Interviewer: The target is a bacterial restriction endonuclease domain-containing protein: MRLVRAARSQYAASGYTRIFADLPGERPPRSLHLPGFSPSRPDLTGRDPANRLLVVEVETCDTLDLEETARQWQLFRAYADNCGGEFHLVVPEECRDRATEILDRLSLRVDRLLSFPLAEA

The starting binder is a nanobody, numbered sequentially along its chain: QVQLQESGGGLVQAGGSLRLSCAASGTLYSNYVFGWYRQAPGKEREFVAAILRNGSTNYADSVKGRFTISRDNAKNTVYLQMNSLKPEDTAVYYCAVFDDDVDSPSTDEYWGQGTQVTVSS

The two are predicted to dock like this:
Amino acid sequence: MRLVRAARSQYAASGYTRIFADLPGERPPRSLHLPGFSPSRPDLTGRDPANRLLVVEVETCDTLDLEETARQWQLFRAYADNCGGEFHLVVPEECRDRATEILDRLSLRVDRLLSFPLAEA
Amino acid sequence: QVQLQESGGGLVQAGGSLRLSCAASGTLYSNYVFGWYRQAPGKEREFVAAILRNGSTNYADSVKGRFTISRDNAKNTVYLQMNSLKPEDTAVYYCAVFDDDVDSPSTDEYWGQGTQVTVSS
Repeated sequence: MRLVRAARSQYAASGYTRIFADLPGERPPRSLHLPGFSPSRPDLTGRDPANRLLVVEVETCDTLDLEETARQWQLFRAYADNCGGEFHLVVPEECRDRATEILDRLSLRVDRLLSFPLAEA
Repeated sequence: QVQLQESGGGLVQAGGSLRLSCAASGTLYSNYVFGWYRQAPGKEREFVAAILRNGSTNYADSVKGRFTISRDNAKNTVYLQMNSLKPEDTAVYYCAVFDDDVDSPSTDEYWGQGTQVTVSS
């Protein structure tokens, strides 16, 4: 949730519009559908200033190795490619190297890998 | 409105080949996807193959290596080359277009009437 909020704030400040985010009191993104994939809802979608689609998935260090996570990334990559858009992955800074290793193992390209420090509670 | 017309079905001996065609008329959004589905008697309709606007393909495991989907974007036409046909490939084959707009509340689906493929032993 904190990483979703941090990413949302950064995209809004960068001129992205029509941002839907999975945050309390906000309108979540629509579930994305593509033939041959199981549908899934990303954590954030938006449009850049050129009206290109942005799809963003946010992970925790605990979710990186899940089979469901890999299936979601594959769907979001394919969906973004079909629309001429971008797929960004957001992870905690502490597990950025693990995220890179998993992406390499899956032979999966992201347009950006963003990381944020976990805030201390 | 989008209208779809399939052709190329028929009767073929096991081990044979058929090529299905599906022509789409009407206006499509920029992130449309063509797909082929099939339905055998007494079974639910199942996914066969899809081709994205950028040419990327996806296949059901049961047809990989035997079937090839392709498209002619200038004609809005999709093809299914079916090789090494088996009796279990016998079904009505449906062409579909999925015209998804992330900003829309729903995905538009358009289906053809179907073409019968019968593979005899």

Where do they meet?

Designer: On a target loop from Arg30 to Phe37, a helix bearing Tyr79 and Asn82, and nearby Arg18, Arg47 and Leu53. Every structure and outcome here is computed, with no binding measurements behind it.

Interviewer: The first trial is Tyr29Phe/Ser56Gly/Asn58Tyr/Pro105Gly. In CDR2, Asn58 hydrogen-bonds to the backbone of target Gly36. Pro105 grazes target Arg30, and the others make no steady contact. Is the variant predicted to bind more strongly?

Designer: Yes, and it becomes the working design. Tyr58 hydrogen-bonds to the backbone of target Pro35 and lies against Pro35 and Phe37, although binder Asn31 and Ser104 lose contacts. An aromatic ring plausibly suits that nonpolar patch, but the four mutations share the credit.

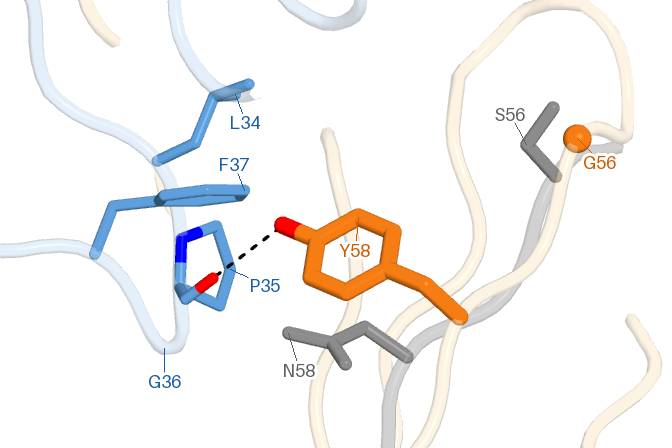
Asn58Tyr and Ser56Gly near target Pro35 and Phe37, with old side chains gray, new ones orange and target residues blue. Only one of the repeated predictions is pictured each time, with dashes for its possible hydrogen bonds; the description keeps to bonds found in a majority of the models.

Interviewer: In Val33Phe/Tyr58Asp/Asp100Gly/Gly105Arg, Val33 touches target Leu34 and Pro35, Tyr58 holds its patch, Asp100 contacts target His33 and hydrogen-bonds to Tyr79, and Gly105 brushes target Arg30. Is this a better binder in the model?

Designer: No, a far poorer one, with no reliable placement on the target. Losing both the ring and Asp100's side chain may be responsible, but the causes can't be separated.

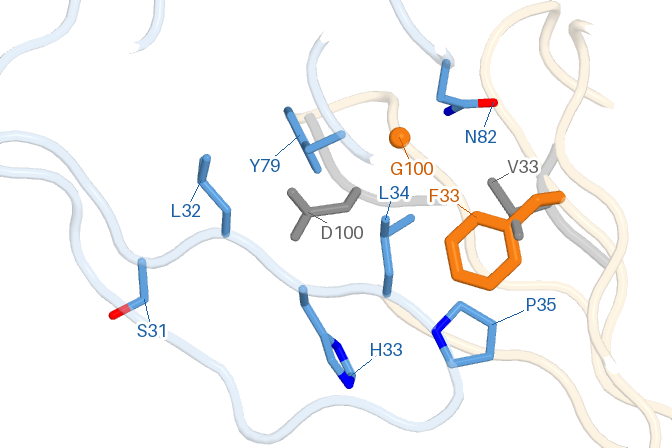
Asp100Gly and Val33Phe, overlaid on the earlier pose, near target His33, Pro35 and Tyr79.

Interviewer: Take Tyr58Phe/Asp103Trp/Gly105Arg/Glu109Ala. Besides the contacts at 58 and 105, Asp103 forms salt bridges with target Arg18 and Arg47, and Glu109 skims target His33. Is predicted binding preserved, improved or reduced?

Designer: Greatly reduced, and no convincing complex emerges. Removing two acids and adding an arginine probably clashes with this arginine-rich surface.

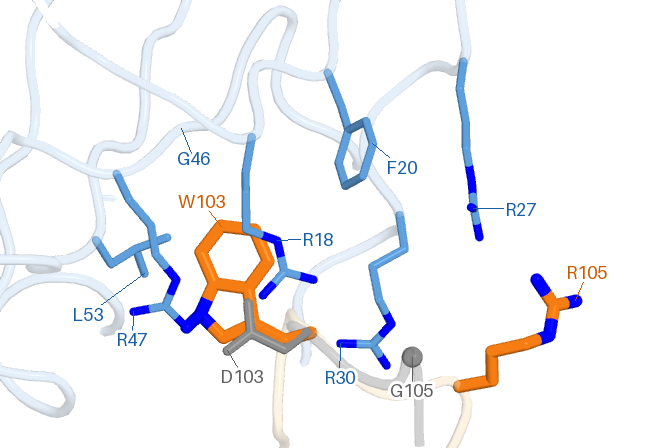
Asp103Trp and Gly105Arg near target Arg18, Arg30 and Arg47.

Interviewer: Tyr58Ala alone removes the ring lying on target Pro35 and Phe37. Does modelled binding retain, exceed or fall short of the working design's?

Designer: It falls short. Ala58 makes no lasting contact, apparently because a methyl group neither reaches the patch nor supplies the hydrogen bond. This isolates a contribution from the tyrosine.

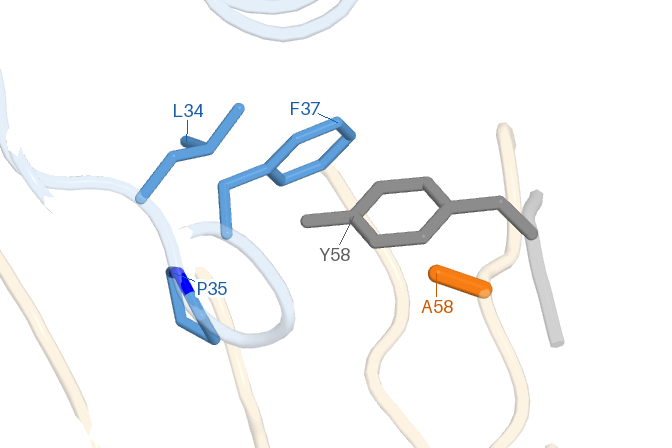
Tyr58Ala beside target Leu34, Pro35 and Phe37.

Interviewer: Gly105Arg by itself replaces the CDR3 glycine that grazes target Arg30. Is it expected to bind more strongly?

Designer: No, more weakly. Arg105 finds no steady partner, and binder Val102 loses touch with target Leu32. Charge repulsion or lost glycine flexibility could be the cause. The drop is smaller than in the combinations containing it, so their other mutations probably hurt too.

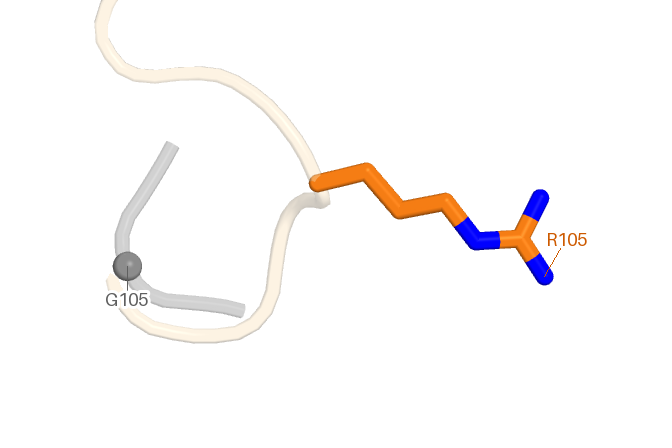
Gly105Arg, with the old binder overlaid on the new pose and no target residue close enough to draw.

Interviewer: Ala50Leu/Tyr58Phe/Asp100Gly/Gly105Ser changes Ala50, which rests on target Pro35, along with Tyr58 on the same proline, Asp100 at target His33 and Tyr79, and Gly105 near target Arg30. Does it beat the working design in the prediction?

Designer: No, it is much poorer and has no dependable pose. Leucine may crowd the proline while two hydrogen-bonding side chains disappear, though no single mutation can be blamed.

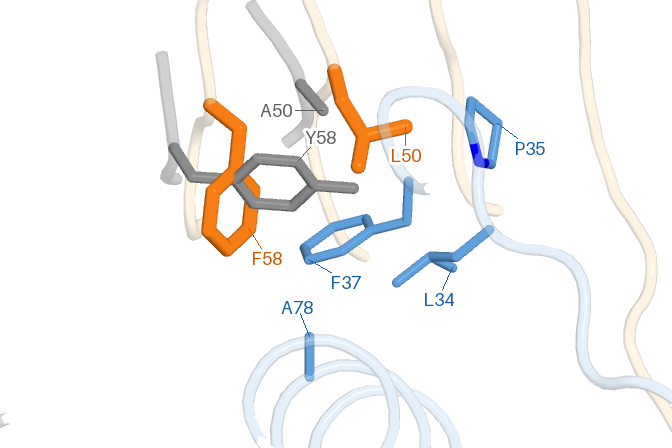
Tyr58Phe and Ala50Leu near target Leu34, Pro35, Phe37 and Ala78.

Interviewer: In CDR2, Arg53 hydrogen-bonds through its backbone to target Asn82. What happens to predicted binding with Arg53Ile?

Designer: It is reduced. Ile53 keeps that bond and presses against Asn82, but binder Tyr58 loses its hydrogen bond and packing with target Pro35. The branched side chain may shift CDR2, trading a useful contact for a lesser one.

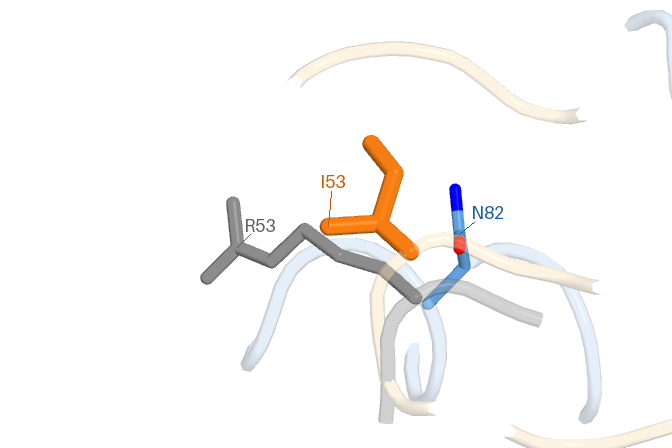
Arg53Ile beside target Asn82.

Interviewer: Phe98, in CDR3, sits against target Pro35. Does Phe98Tyr match, exceed or fall short of the working design's computed binding?

Designer: It falls short. The ring still meets Pro35. Binder Arg53 and Asp103 gain contacts, while binder Leu52 leaves target Ala78. The hydroxyl may be awkward to accommodate, but the contacts give no clear explanation.

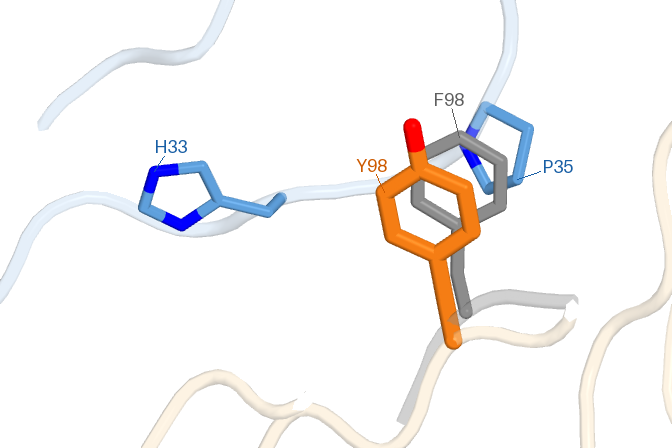
Phe98Tyr near target His33 and Pro35.

Interviewer: Val102, also in CDR3, nestles among target Leu32, Leu53 and Tyr79. Is Val102Ile a stronger binder in the model?

Designer: Yes, and it becomes the working design. Isoleucine touches the same residues, so its extra carbon probably fills that hydrophobic hollow more snugly.

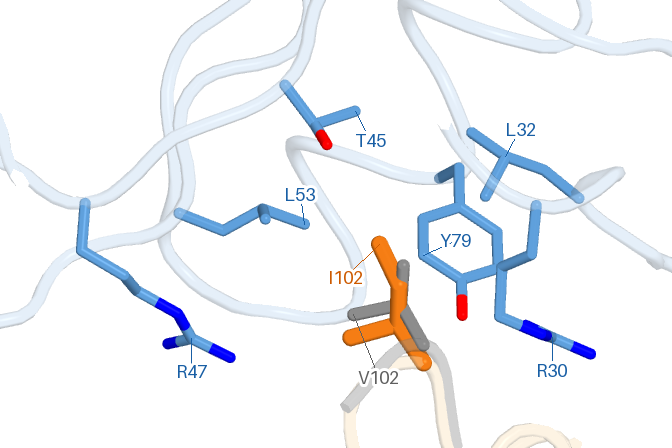
Val102Ile among target Leu32, Leu53 and Tyr79.

Interviewer: Consider Arg53Pro/Phe98Trp/Asp100Tyr/Asp101Tyr. Arg53 bonds to target Asn82, Phe98 meets target Pro35, Asp100 engages target His33 and Tyr79, and Asp101 skims target Arg30 and Tyr79. Is it predicted to be the better binder?

Designer: No, it is far poorer, and the model can't place it with confidence. Proline lacks a backbone NH and the three larger side chains may overcrowd the interface; either could contribute.

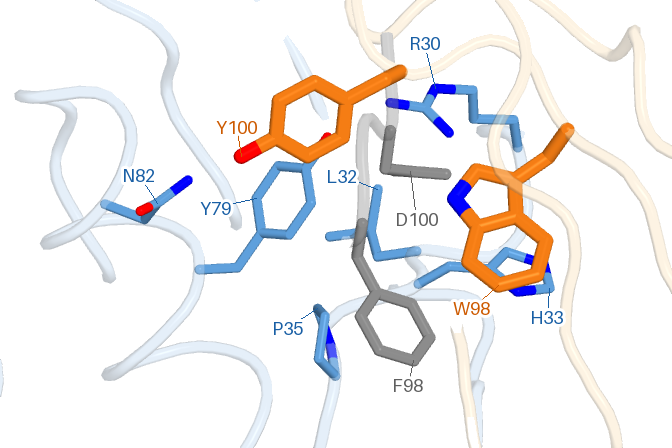
Asp100Tyr and Phe98Trp near target His33, Pro35 and Tyr79.

Interviewer: In Leu52Ile/Tyr58Arg/Ile102Thr/Thr107Pro, Leu52 touches target Leu34, Ala78 and Asn82, and Thr107 touches target His33. Tyr58 and Ile102 occupy their nonpolar patches. Is modelled binding preserved, improved or reduced?

Designer: Sharply reduced, without a trustworthy pose. Both patches receive more polar partners and proline may distort CDR3, although these effects aren't separable.

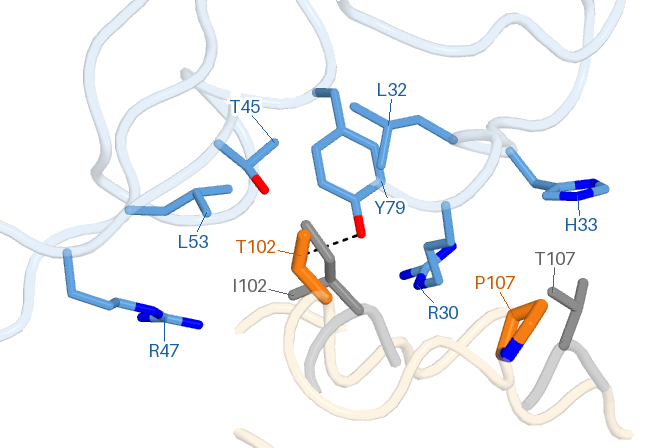
Ile102Thr and Thr107Pro near target Leu32, His33, Leu53 and Tyr79.

Interviewer: Leu52Ile/Asp101Glu/Asp103Asn/Thr107Lys alters Leu52 against the target helix, the lightly touching Asp101, the salt-bridging Asp103, and Thr107 on target His33. Does it retain, exceed or fall short of the working design's predicted binding?

Designer: It falls far short. Lys107 hydrogen-bonds to target His33, and Ile52 exchanges target Leu34 for Asp81. But Asn103 only grazes target Arg18 and Arg47, and binder Tyr37 and Tyr58 lose hydrogen bonds to the target loop. The missing salt bridges are a likely cause, though not an isolated one.

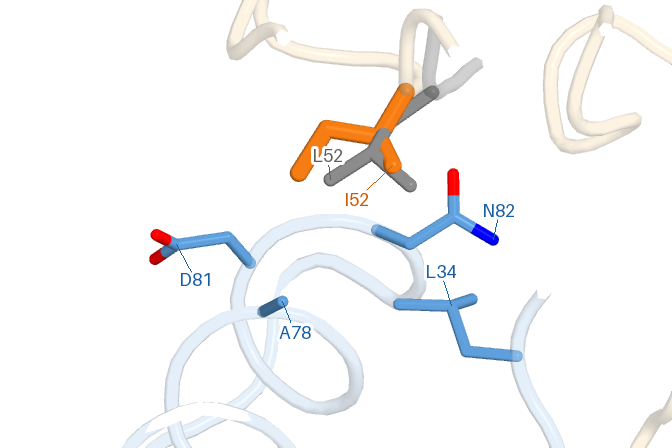
Leu52Ile near target Leu34, Ala78, Asp81 and Asn82.

Interviewer: In Leu28Ile/Asp99Arg/Ser104Thr/Thr107Ile, only Thr107 has a steady contact, with target His33. Is this variant expected to bind more strongly?

Designer: Yes, and all four mutations enter the working design. Ile107 lies on His33, Thr104 brushes target Arg30, and positions 28 and 99 still have no steady partner. Binder Asp100 gains a hydrogen bond to His33 and binder Asn31 one to target Asn82, while binder Ala50 leaves target Pro35. CDR3 may be better seated. Evidently an added arginine can be tolerated, depending on where it goes.

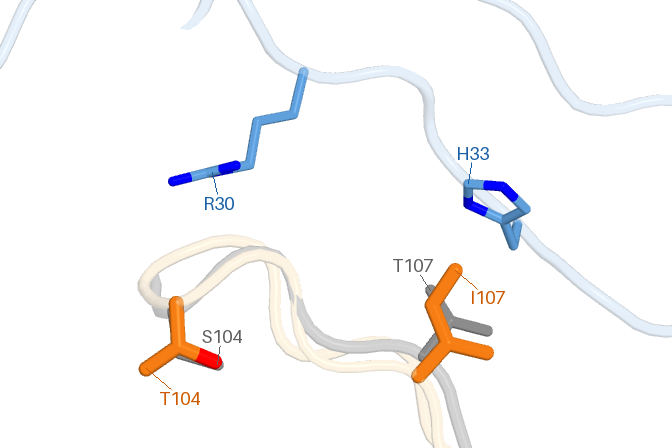
Thr107Ile and Ser104Thr near target Arg30 and His33.

Interviewer: Ile102 now rests on target Leu32 and Leu53, with a backbone hydrogen bond to Arg30. Does Ile102Phe make a better binder in the model?

Designer: No, they're on par, so isoleucine stays. The ring also packs against target Arg30, Thr45 and Tyr79, but the backbone bond goes, as does binder Asp103's salt bridge to target Arg18. The gains and losses seem to cancel.

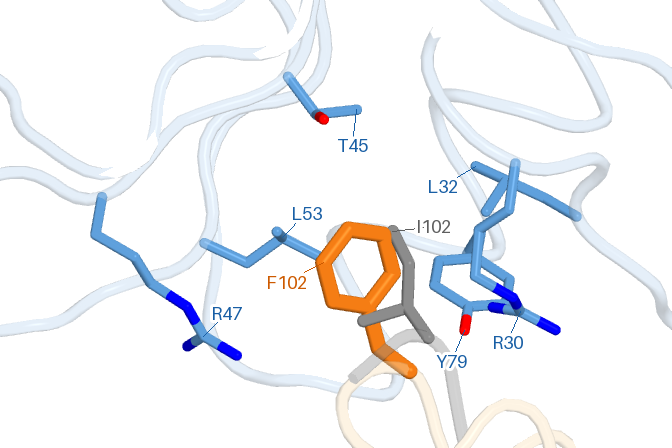
Ile102Phe among target Arg30, Leu32, Thr45, Leu53 and Tyr79.

Interviewer: Binder Phe34, in CDR1, has no steady contact with the target. Is predicted binding preserved, improved or reduced after Phe34Leu?

Designer: Improved, and the mutation is kept. The new leucine makes no steady contact either. Binder Leu52 regains target Leu34, while binder Asn31 loses its bond to target Asn82. Repacking inside the nanobody may adjust the loops, but the contacts don't settle it.

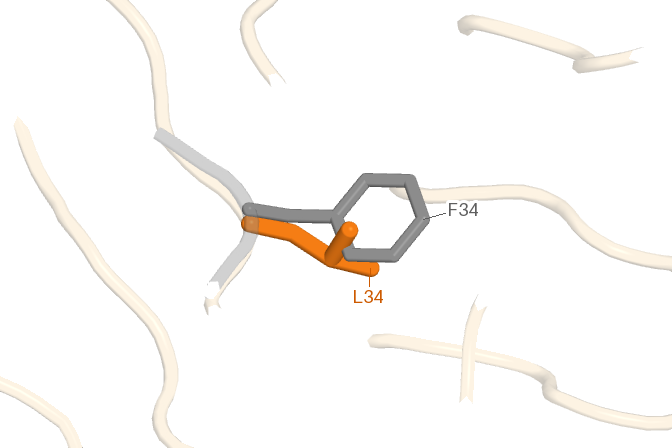
Phe34Leu, with no target residue near enough to draw.

Interviewer: Which design is best overall?

Designer: That one, predicted to bind far better than the start, with a confidently modelled interface: QVQLQESGGGLVQAGGSLRLSCAASGTIFSNYVLGWYRQAPGKEREFVAAILRNGGTYYADSVKGRFTISRDNAKNTVYLQMNSLKPEDTAVYYCAVFRDDIDTGSIDEYWGQGTQVTVSS

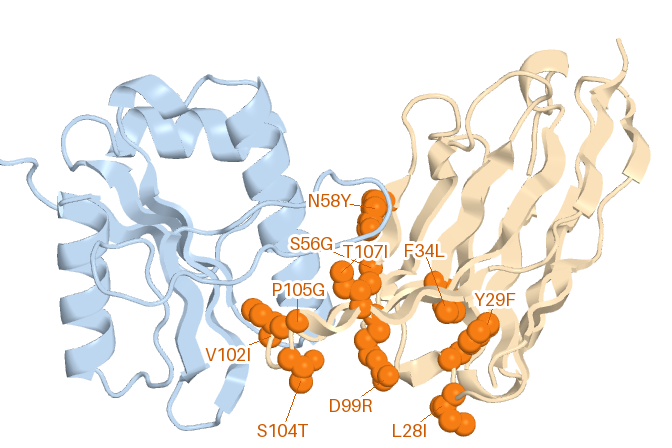
The final complex, with the target pale blue, the binder pale orange and side chains that differ from the start as orange spheres.

Interviewer: What does this target want from a binder?

Designer: The predictions favor aromatic cover around target Pro35, especially from binder Tyr58 and Phe98, helped by framework Tyr37 and Phe47. Binder position 102 suits a hydrophobic residue against target Leu32 and Leu53, with isoleucine ahead of valine and phenylalanine no better than isoleucine. Binder Leu52 and Arg53 hold the target helix, and Ile107 covers target His33.

They also favor Asp100 for hydrogen bonds to target His33 and Tyr79, and Asp103 for salt bridges to target Arg18 and Arg47. Every variant replacing either fares far worse, though always with other mutations present. The single mutations to avoid are Tyr58Ala, Phe98Tyr, Arg53Ile and Gly105Arg, and a new contact deserves caution whenever it comes at the cost of an established one.